Biochemist: The target is a putative pre-16S rRNA nuclease from Gammaproteobacteria, and the binder is a 73-residue minibinder.

Target sequence: MNNYFLLGIDYGQKKSGLAIGQSITKSCRPLKIIYNNLLDEIEATVLEWDIKIIIIGYPEYKKEGKIQKKIKLLSEEIKTRINNQIKIILHNEALTSEMAKSKFKEMRNKGLTKKKLSDYDDISASIILQSWVNENIID

Starting binder: SRELRARRRLLRDTIEEDEAQMASLREQAPEARRAGASGETLDRLEQRFDFYAENVVLLKELLERVERRLRAQ

Co-folded model of the target and the binder:
Amino acid sequence: MNNYFLLGIDYGQKKSGLAIGQSITKSCRPLKIIYNNLLDEIEATVLEWDIKIIIIGYPEYKKEGKIQKKIKLLSEEIKTRINNQIKIILHNEALTSEMAKSKFKEMRNKGLTKKKLSDYDDISASIILQSWVNENIID
Amino acid sequence: SRELRARRRLLRDTIEEDEAQMASLREQAPEARRAGASGETLDRLEQRFDFYAENVVLLKELLERVERRLRAQ
Repeated sequence: MNNYFLLGIDYGQKKSGLAIGQSITKSCRPLKIIYNNLLDEIEATVLEWDIKIIIIGYPEYKKEGKIQKKIKLLSEEIKTRINNQIKIILHNEALTSEMAKSKFKEMRNKGLTKKKLSDYDDISASIILQSWVNENIID
Repeated sequence: SRELRARRRLLRDTIEEDEAQMASLREQAPEARRAGASGETLDRLEQRFDFYAENVVLLKELLERVERRLRAQ
């Protein structure tokens, strides 16, 4: 198994979360919350870390809705603008706000973050990325 | 085994690579500050350094486990 970096994205219409991971350690951590110019920030991150794989959280509802269409559009925009050959995976993660809140509270109790509860999008991105890495990167 | 020795080599190489990145970032930070880099730019350099530093800790733990298993063979 080779060493490479991964980017996790928790897409939202008002704000999105980014997370970074390393394949050989399987370690994922929150990177930042993006309020504006999401595609620019993704491009900068991909170039800075030489990202090989992007994992975008994909909520699975009964029917495909507006958010899922925007996520698919984002995937195409990344390929067009940054690298047509970059690997983008839509990861079906049943992430609830309660799961993200629980992880956030755990991190605060251990002193791992001082962020307010309302600012957890990058933590959510790291949970999404960690889930994919644990399931798909085999030792 | 052959696989354990290959993993040991990969872990050692990755530690060396990540430590080289940390050294490079340590040199970049004062250069960027002298060039008038924004606080955001300096924060990104620190964030990258911290990420590699934490990974090196994890890599060394993984390497110790592999080395222990190799001694048991």

Where does the binder sit?

Structural biologist: Its two helices lie against a site made of the target's N-terminus, several strands, the loop carrying Ile24 and Thr25, and the helix carrying Glu48 and Trp49. Every structure and outcome here reflects a computed view of the interface, with nothing measured in a lab.

Biochemist: Each step is compared with the baseline, the best design so far. What happens with L59F?

Structural biologist: Leu59, on binder helix 2, rests against the target's Ile24 and Thr25. The replacement is strongly disfavored by the calculation. The binder can no longer be placed reliably, perhaps because the ring fits this loop less well than leucine does.

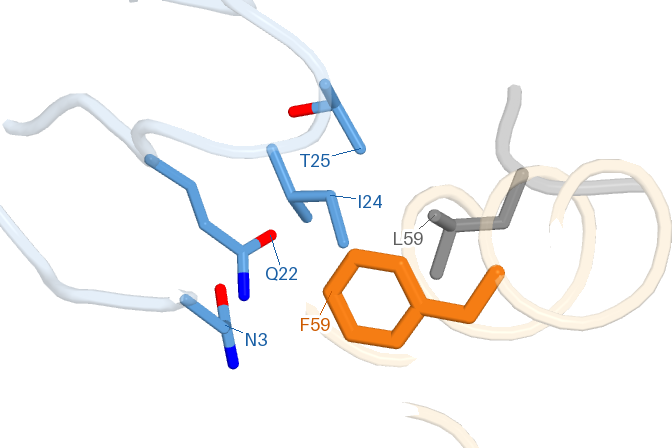
L59F is shown near target Asn3, Gln22, Ile24 and Thr25, with the old side chain gray, the new one orange and target residues blue. Here and below, any dashes link polar atoms that lie close in one sampled model; the description keeps to bonds found in a majority of the models.

Biochemist: What about R48V?

Structural biologist: Arg48 on helix 2 lies against target Glu48 and Trp49 and forms a salt bridge with that glutamate. The modelled interaction gets much weaker, and no dependable pose emerges. Valine probably lacks the reach and charge that suit arginine to this patch.

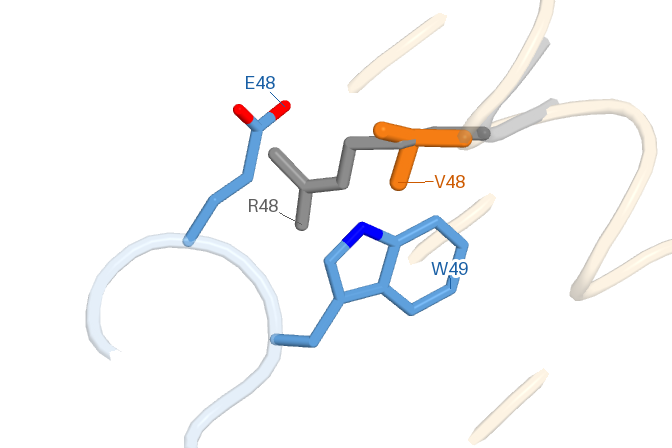
R48V is shown with target Glu48 and Trp49.

Biochemist: And T14S, on helix 1?

Structural biologist: Thr14 contacts target Asn3 and Ile24. This step is computed to be favorable and becomes the baseline. Ser14 keeps only the Asn3 contact, while hydrogen bonds appear from binder Glu17 to target Asn3 and from binder Asn55 to target Thr25. Binder Leu11, Asp18 and Phe51 loosen their contacts with target Ile24, Gln22 and Gly21, respectively. Removing a methyl group may let the helices settle differently.

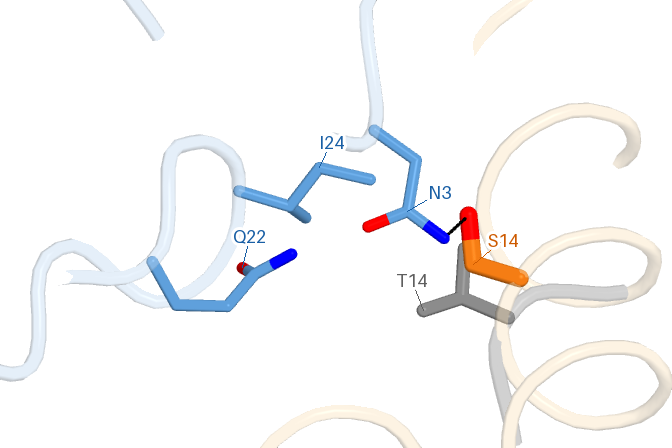
T14S is shown with target Asn3, Gln22 and Ile24.

Biochemist: What does E64D do?

Structural biologist: Glu64 on helix 2 has no lasting contact with the target. The modelled interaction is essentially unchanged, so the baseline stays. Aspartate finds no partner either, which probably explains why shortening this acid matters so little.

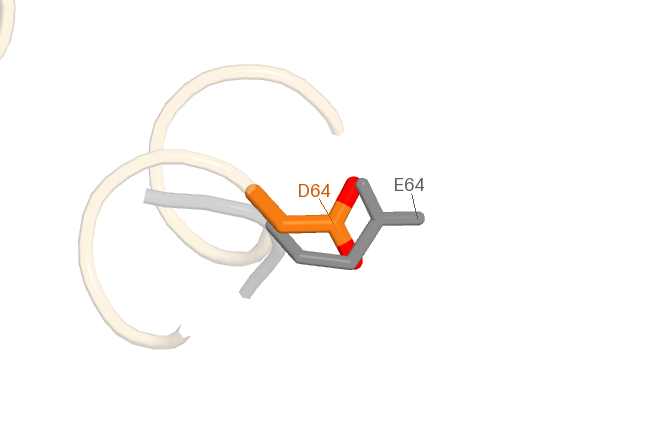
E64D is shown with no target residue near enough to draw.

Biochemist: How does L59V fare?

Structural biologist: Leu59 still sits against target Ile24 and Thr25. Valine is computed to be highly unfavorable, and the binder's placement becomes uncertain. With both a larger and a smaller side chain faring poorly, the loop seems to need leucine's shape as well as its hydrophobicity.

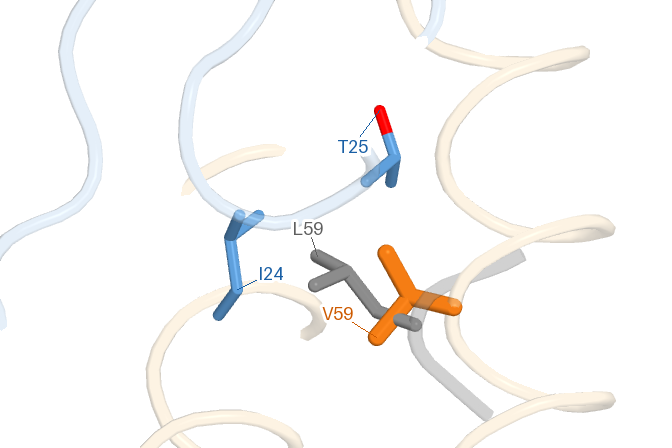
L59V is shown beside target Ile24 and Thr25.

Biochemist: What about L11I?

Structural biologist: In this baseline, Leu11 on helix 1 only grazes target Ile24. The calculation is about neutral, and leucine stays. Isoleucine makes the same glancing contact, so branching seems unimportant at this edge of the interface.

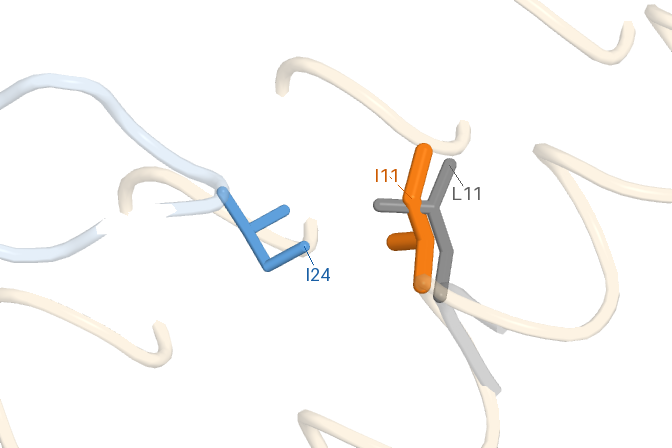
L11I is shown beside target Ile24.

Biochemist: And N55D?

Structural biologist: Asn55 on helix 2 touches target Gln22 and hydrogen-bonds to Thr25. The modelled interaction gets weaker. Asp55 stays against Gln22 and shifts its hydrogen bond there, while binder Glu17 loses target Asn3 and binder Gln47 loses its packing with target Leu31. A negative charge may be costly where the interface limits access to water.

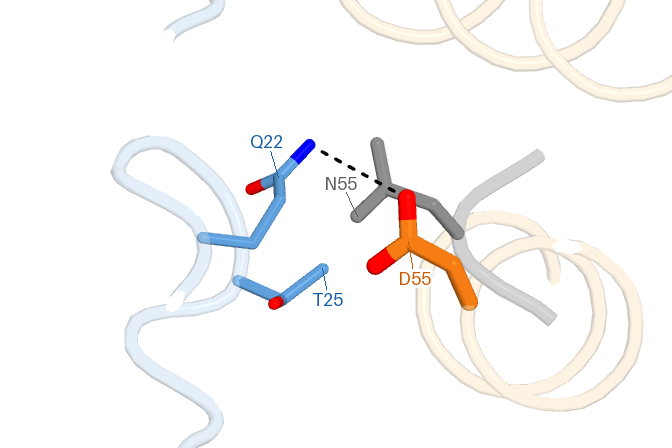
N55D is shown with target Gln22 and Thr25.

Biochemist: What comes of L62S?

Structural biologist: Leu62 on helix 2 just brushes target Ile24 and Thr25. Serine is disfavored by the calculation and makes no persistent contact. Binder Leu11, Asp18 and Tyr52 regain contacts, but the hydrogen bonds from binder Glu17 and Asn55 to target Asn3 and Thr25 disappear. Leucine may help position the helices despite its light touch.

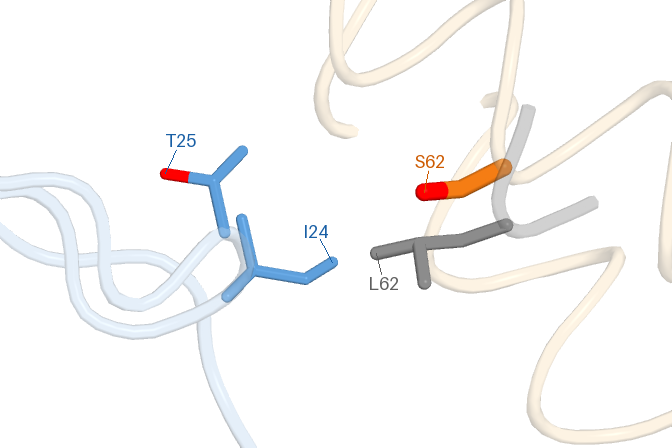
L62S is shown near target Ile24 and Thr25.

Biochemist: How about F51L?

Structural biologist: Phe51 on helix 2 nestles among target Ile20, Arg29 and Trp49. The replacement is computed to be unfavorable. Leucine keeps Arg29 and Trp49 and trades Ile20 for target Phe5. Binder Arg44 loses its salt bridge to target Glu48, and binder Gln47 its packing with Leu31. A broad, flat ring probably fills this surface better.

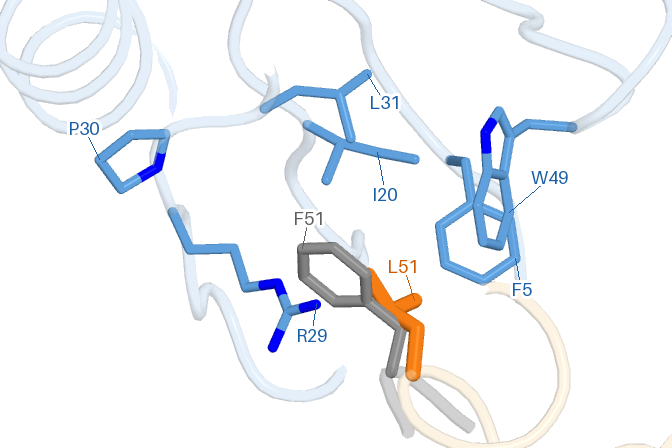
F51L is shown among target Phe5, Ile20, Arg29, Pro30, Leu31 and Trp49.

Biochemist: What happens with R44G?

Structural biologist: Arg44 on helix 2 forms a salt bridge with target Glu48, though it is also near the positive charge of target Lys32. With glycine, the modelled interaction gets weaker. Only a faint contact with Glu48 remains. Losing the bridge, and perhaps some helix stability, seems to outweigh any relief from repulsion.

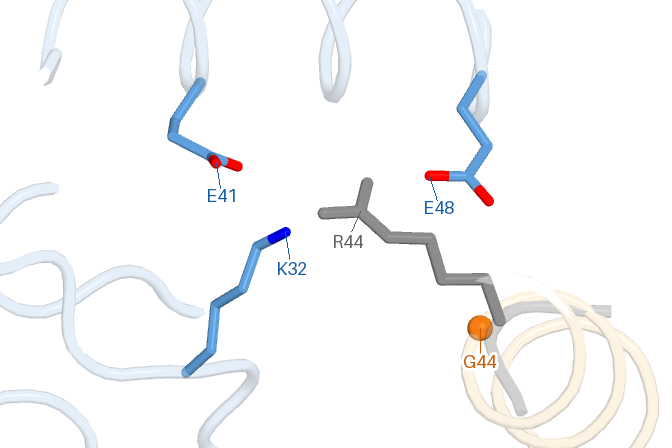
R44G is shown with target Lys32, Glu41 and Glu48.

Biochemist: And R48Y?

Structural biologist: Here Arg48 lies along target Glu48 and Trp49. Tyrosine is heavily disfavored by the calculation, which yields no trustworthy arrangement. Since neither valine nor an aromatic ring substitutes, a long, flexible, positive side chain may be what matters.

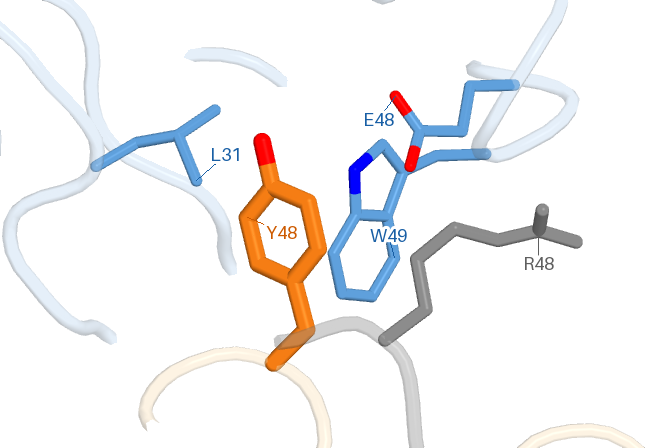
R48Y is shown with target Leu31, Glu48 and Trp49.

Biochemist: What does Q47A do?

Structural biologist: Gln47 on helix 2 contacts Leu31 in a target strand. The modelled interaction gets far weaker, with no reliable pose to inspect. In the starting design this glutamine hydrogen-bonds to the Leu31 backbone, so it may be an anchor that short, nonpolar alanine cannot supply.

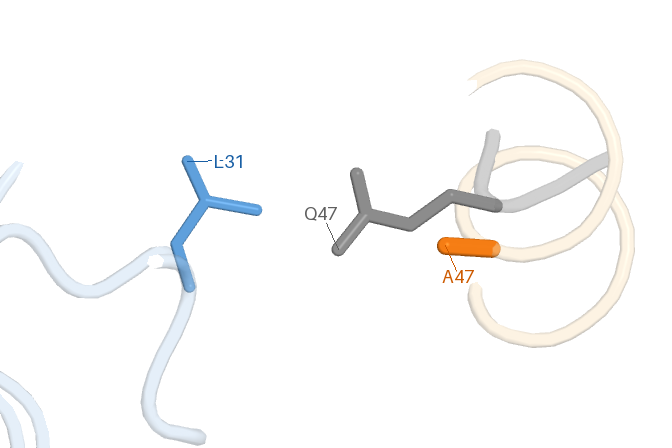
Q47A is shown beside target Leu31.

Biochemist: How does L10F fare?

Structural biologist: Leu10 on helix 1 meets target Asn2 and Ile24. This step is computed to be very unfavorable. Phenylalanine keeps both and adds target Met1 and Asn3, but binder Glu17 loses its hydrogen bond to Asn3, and binder Arg44 its salt bridge to Glu48. The ring may gain local contact by nudging the rest of the binder out of position.

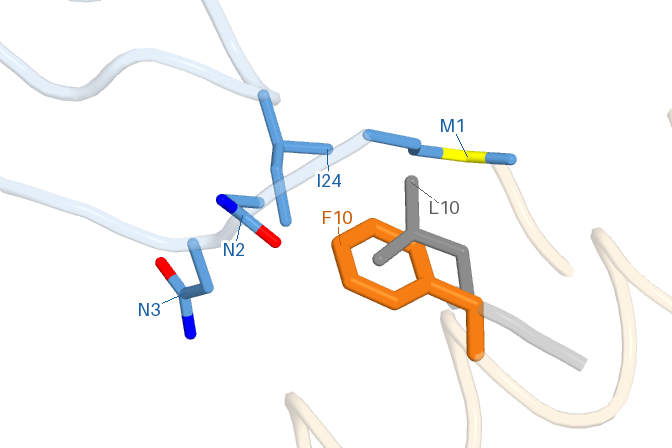
L10F is shown with target Met1, Asn2, Asn3 and Ile24.

Biochemist: What about N55I?

Structural biologist: Asn55 has its contact with target Gln22 and its hydrogen bond to Thr25. The modelled interaction gets stronger, and N55I joins T14S in the baseline. Isoleucine gives up the hydrogen bond and lies against target Phe5 and Gln22, while binder Phe51 gains target Ser27. Taken with the aspartate result, this suggests that nonpolar packing suits the spot better than polarity.

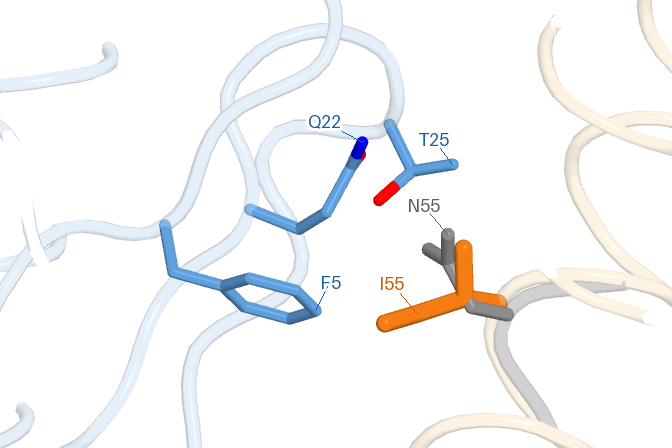
N55I is shown with target Phe5, Gln22 and Thr25.

Biochemist: And L59Y?

Structural biologist: Leu59 again covers target Ile24 and Thr25. Tyrosine is strongly disfavored by the calculation. It touches target Met1 and Ile24 but leaves Thr25. Although binder Arg44 gains target Leu31, helix 1 loses the contact of Leu10 with Ile24 and those of Ser14 and Glu17 with Asn3. The ring may displace that helix, again pointing to a close fit for leucine.

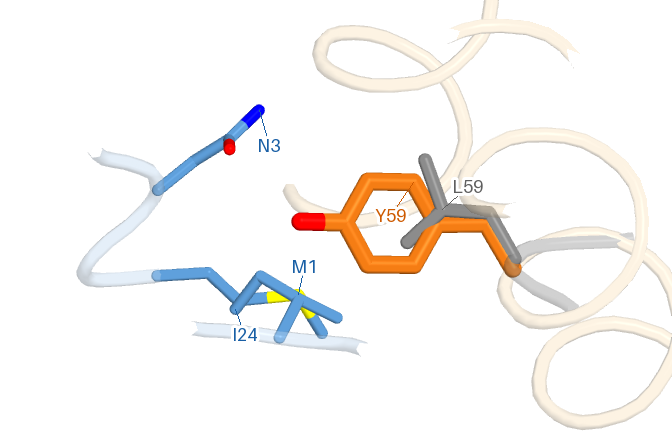
L59Y is shown with target Met1, Asn3 and Ile24, with the old binder laid onto the new pose.

Biochemist: What comes of E17P?

Structural biologist: Glu17 on helix 1 hydrogen-bonds to target Asn3. The modelled interaction gets much weaker. Proline makes no sustained target contact, and because it lacks a backbone amide hydrogen, it probably disturbs the helix too.

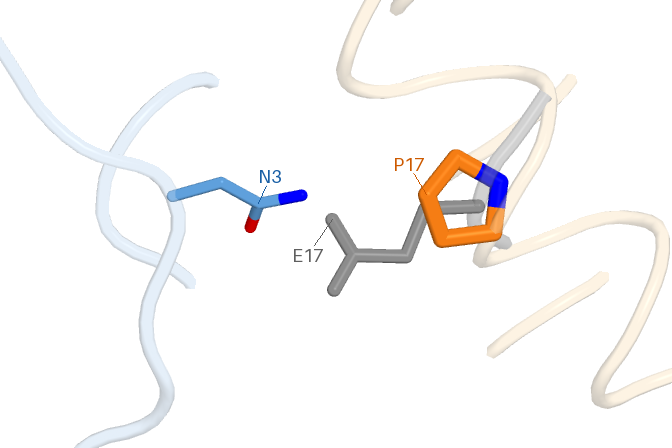
E17P is shown near target Asn3.

Biochemist: How about L58F?

Structural biologist: Leu58 on helix 2 leans on target Thr25. Phenylalanine is computed to be highly unfavorable. The binder has no well-defined placement, so contacts cannot explain the result, though the ring could be too bulky beside the loop.

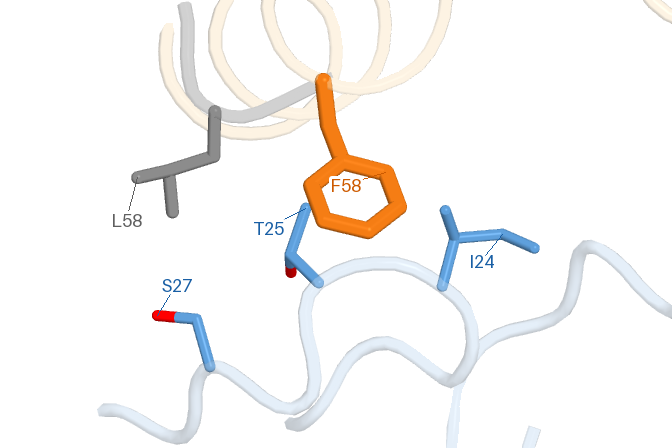
L58F is shown with target Ile24, Thr25 and Ser27.

Biochemist: What happens with Y52R?

Structural biologist: Tyr52 on helix 2 touches target Phe5 and Trp49. Arginine is favored by the calculation and enters the baseline. It keeps only the Phe5 contact, and binder Arg48 loses a salt bridge to target Glu48, so the contacts do not explain the gain.

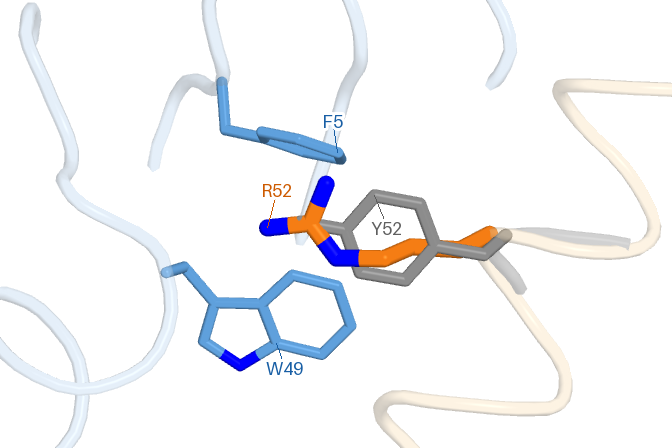
Y52R is shown with target Phe5 and Trp49.

Biochemist: And P30A?

Structural biologist: The binder's Pro30, in helix 1, makes no regular contact with the target. The computed result is about level, so the replacement is not kept. Alanine makes none either. Binder Arg48 gains a hydrogen bond to the backbone of target Glu48, without evident benefit.

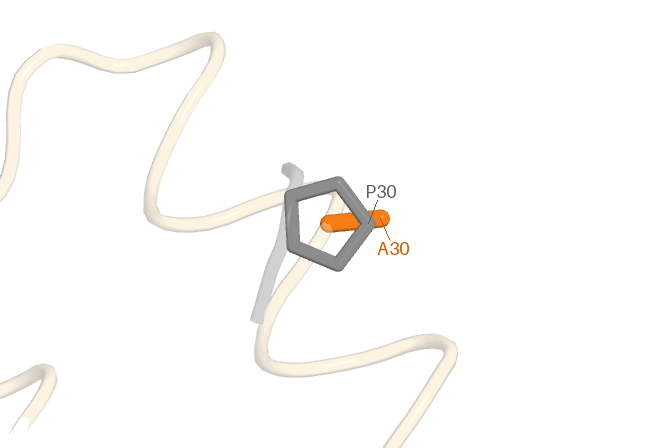
P30A is shown with no target residue near enough to draw.

Biochemist: Which design is best overall?

Structural biologist: The one carrying T14S, N55I and Y52R. Its modelled interaction is far stronger than that of the starting design, and its interface is predicted with confidence.

Final binder: SRELRARRRLLRDSIEEDEAQMASLREQAPEARRAGASGETLDRLEQRFDFRAEIVVLLKELLERVERRLRAQ

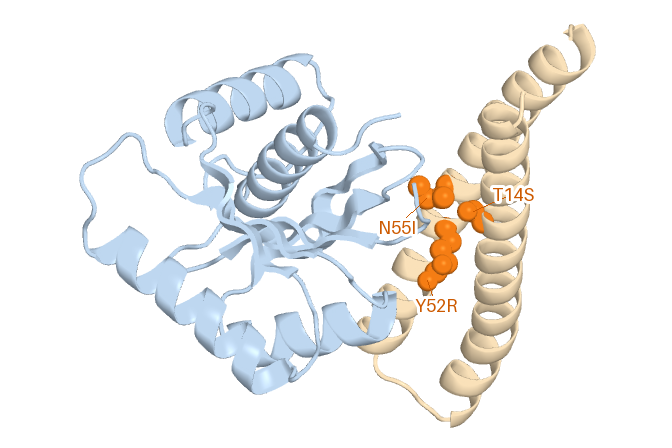
The final complex is shown with the target pale blue, the binder pale orange and side chains that differ from the start as orange spheres.

Biochemist: So what does this target want from a binder?

Structural biologist: The predictions favor a nonpolar center on helix 2. The binder's aromatic Phe51 spreads across the target's strands and Trp49, and Ile55 lies against target Gln22, where it does better than asparagine or aspartate. Around the target's Ile24 and Thr25, they favor leucine at binder positions 10, 58 and 59, and also at the more peripheral 62.

Polar side chains surround that center. On helix 1, small Ser14 and hydrogen-bonding Glu17 meet target Asn3. On helix 2, Gln47 reaches the backbone of target Leu31, Arg44 pairs with target Glu41 and Glu48, and Arg48 lies along target Glu48 and Trp49. Arginine is also preferred to tyrosine at binder position 52, for unclear reasons. Binder Glu40 and Glu54 form salt bridges with target Lys32 and Arg29, respectively, though no step tests them.

The replacements tried at binder positions 11, 30 and 64 make little difference. The predictions argue against aromatic rings at 10, 48, 58 and 59, smaller side chains at 44, 47, 48, 51, 59 and 62, a negative charge at 55, and proline at 17.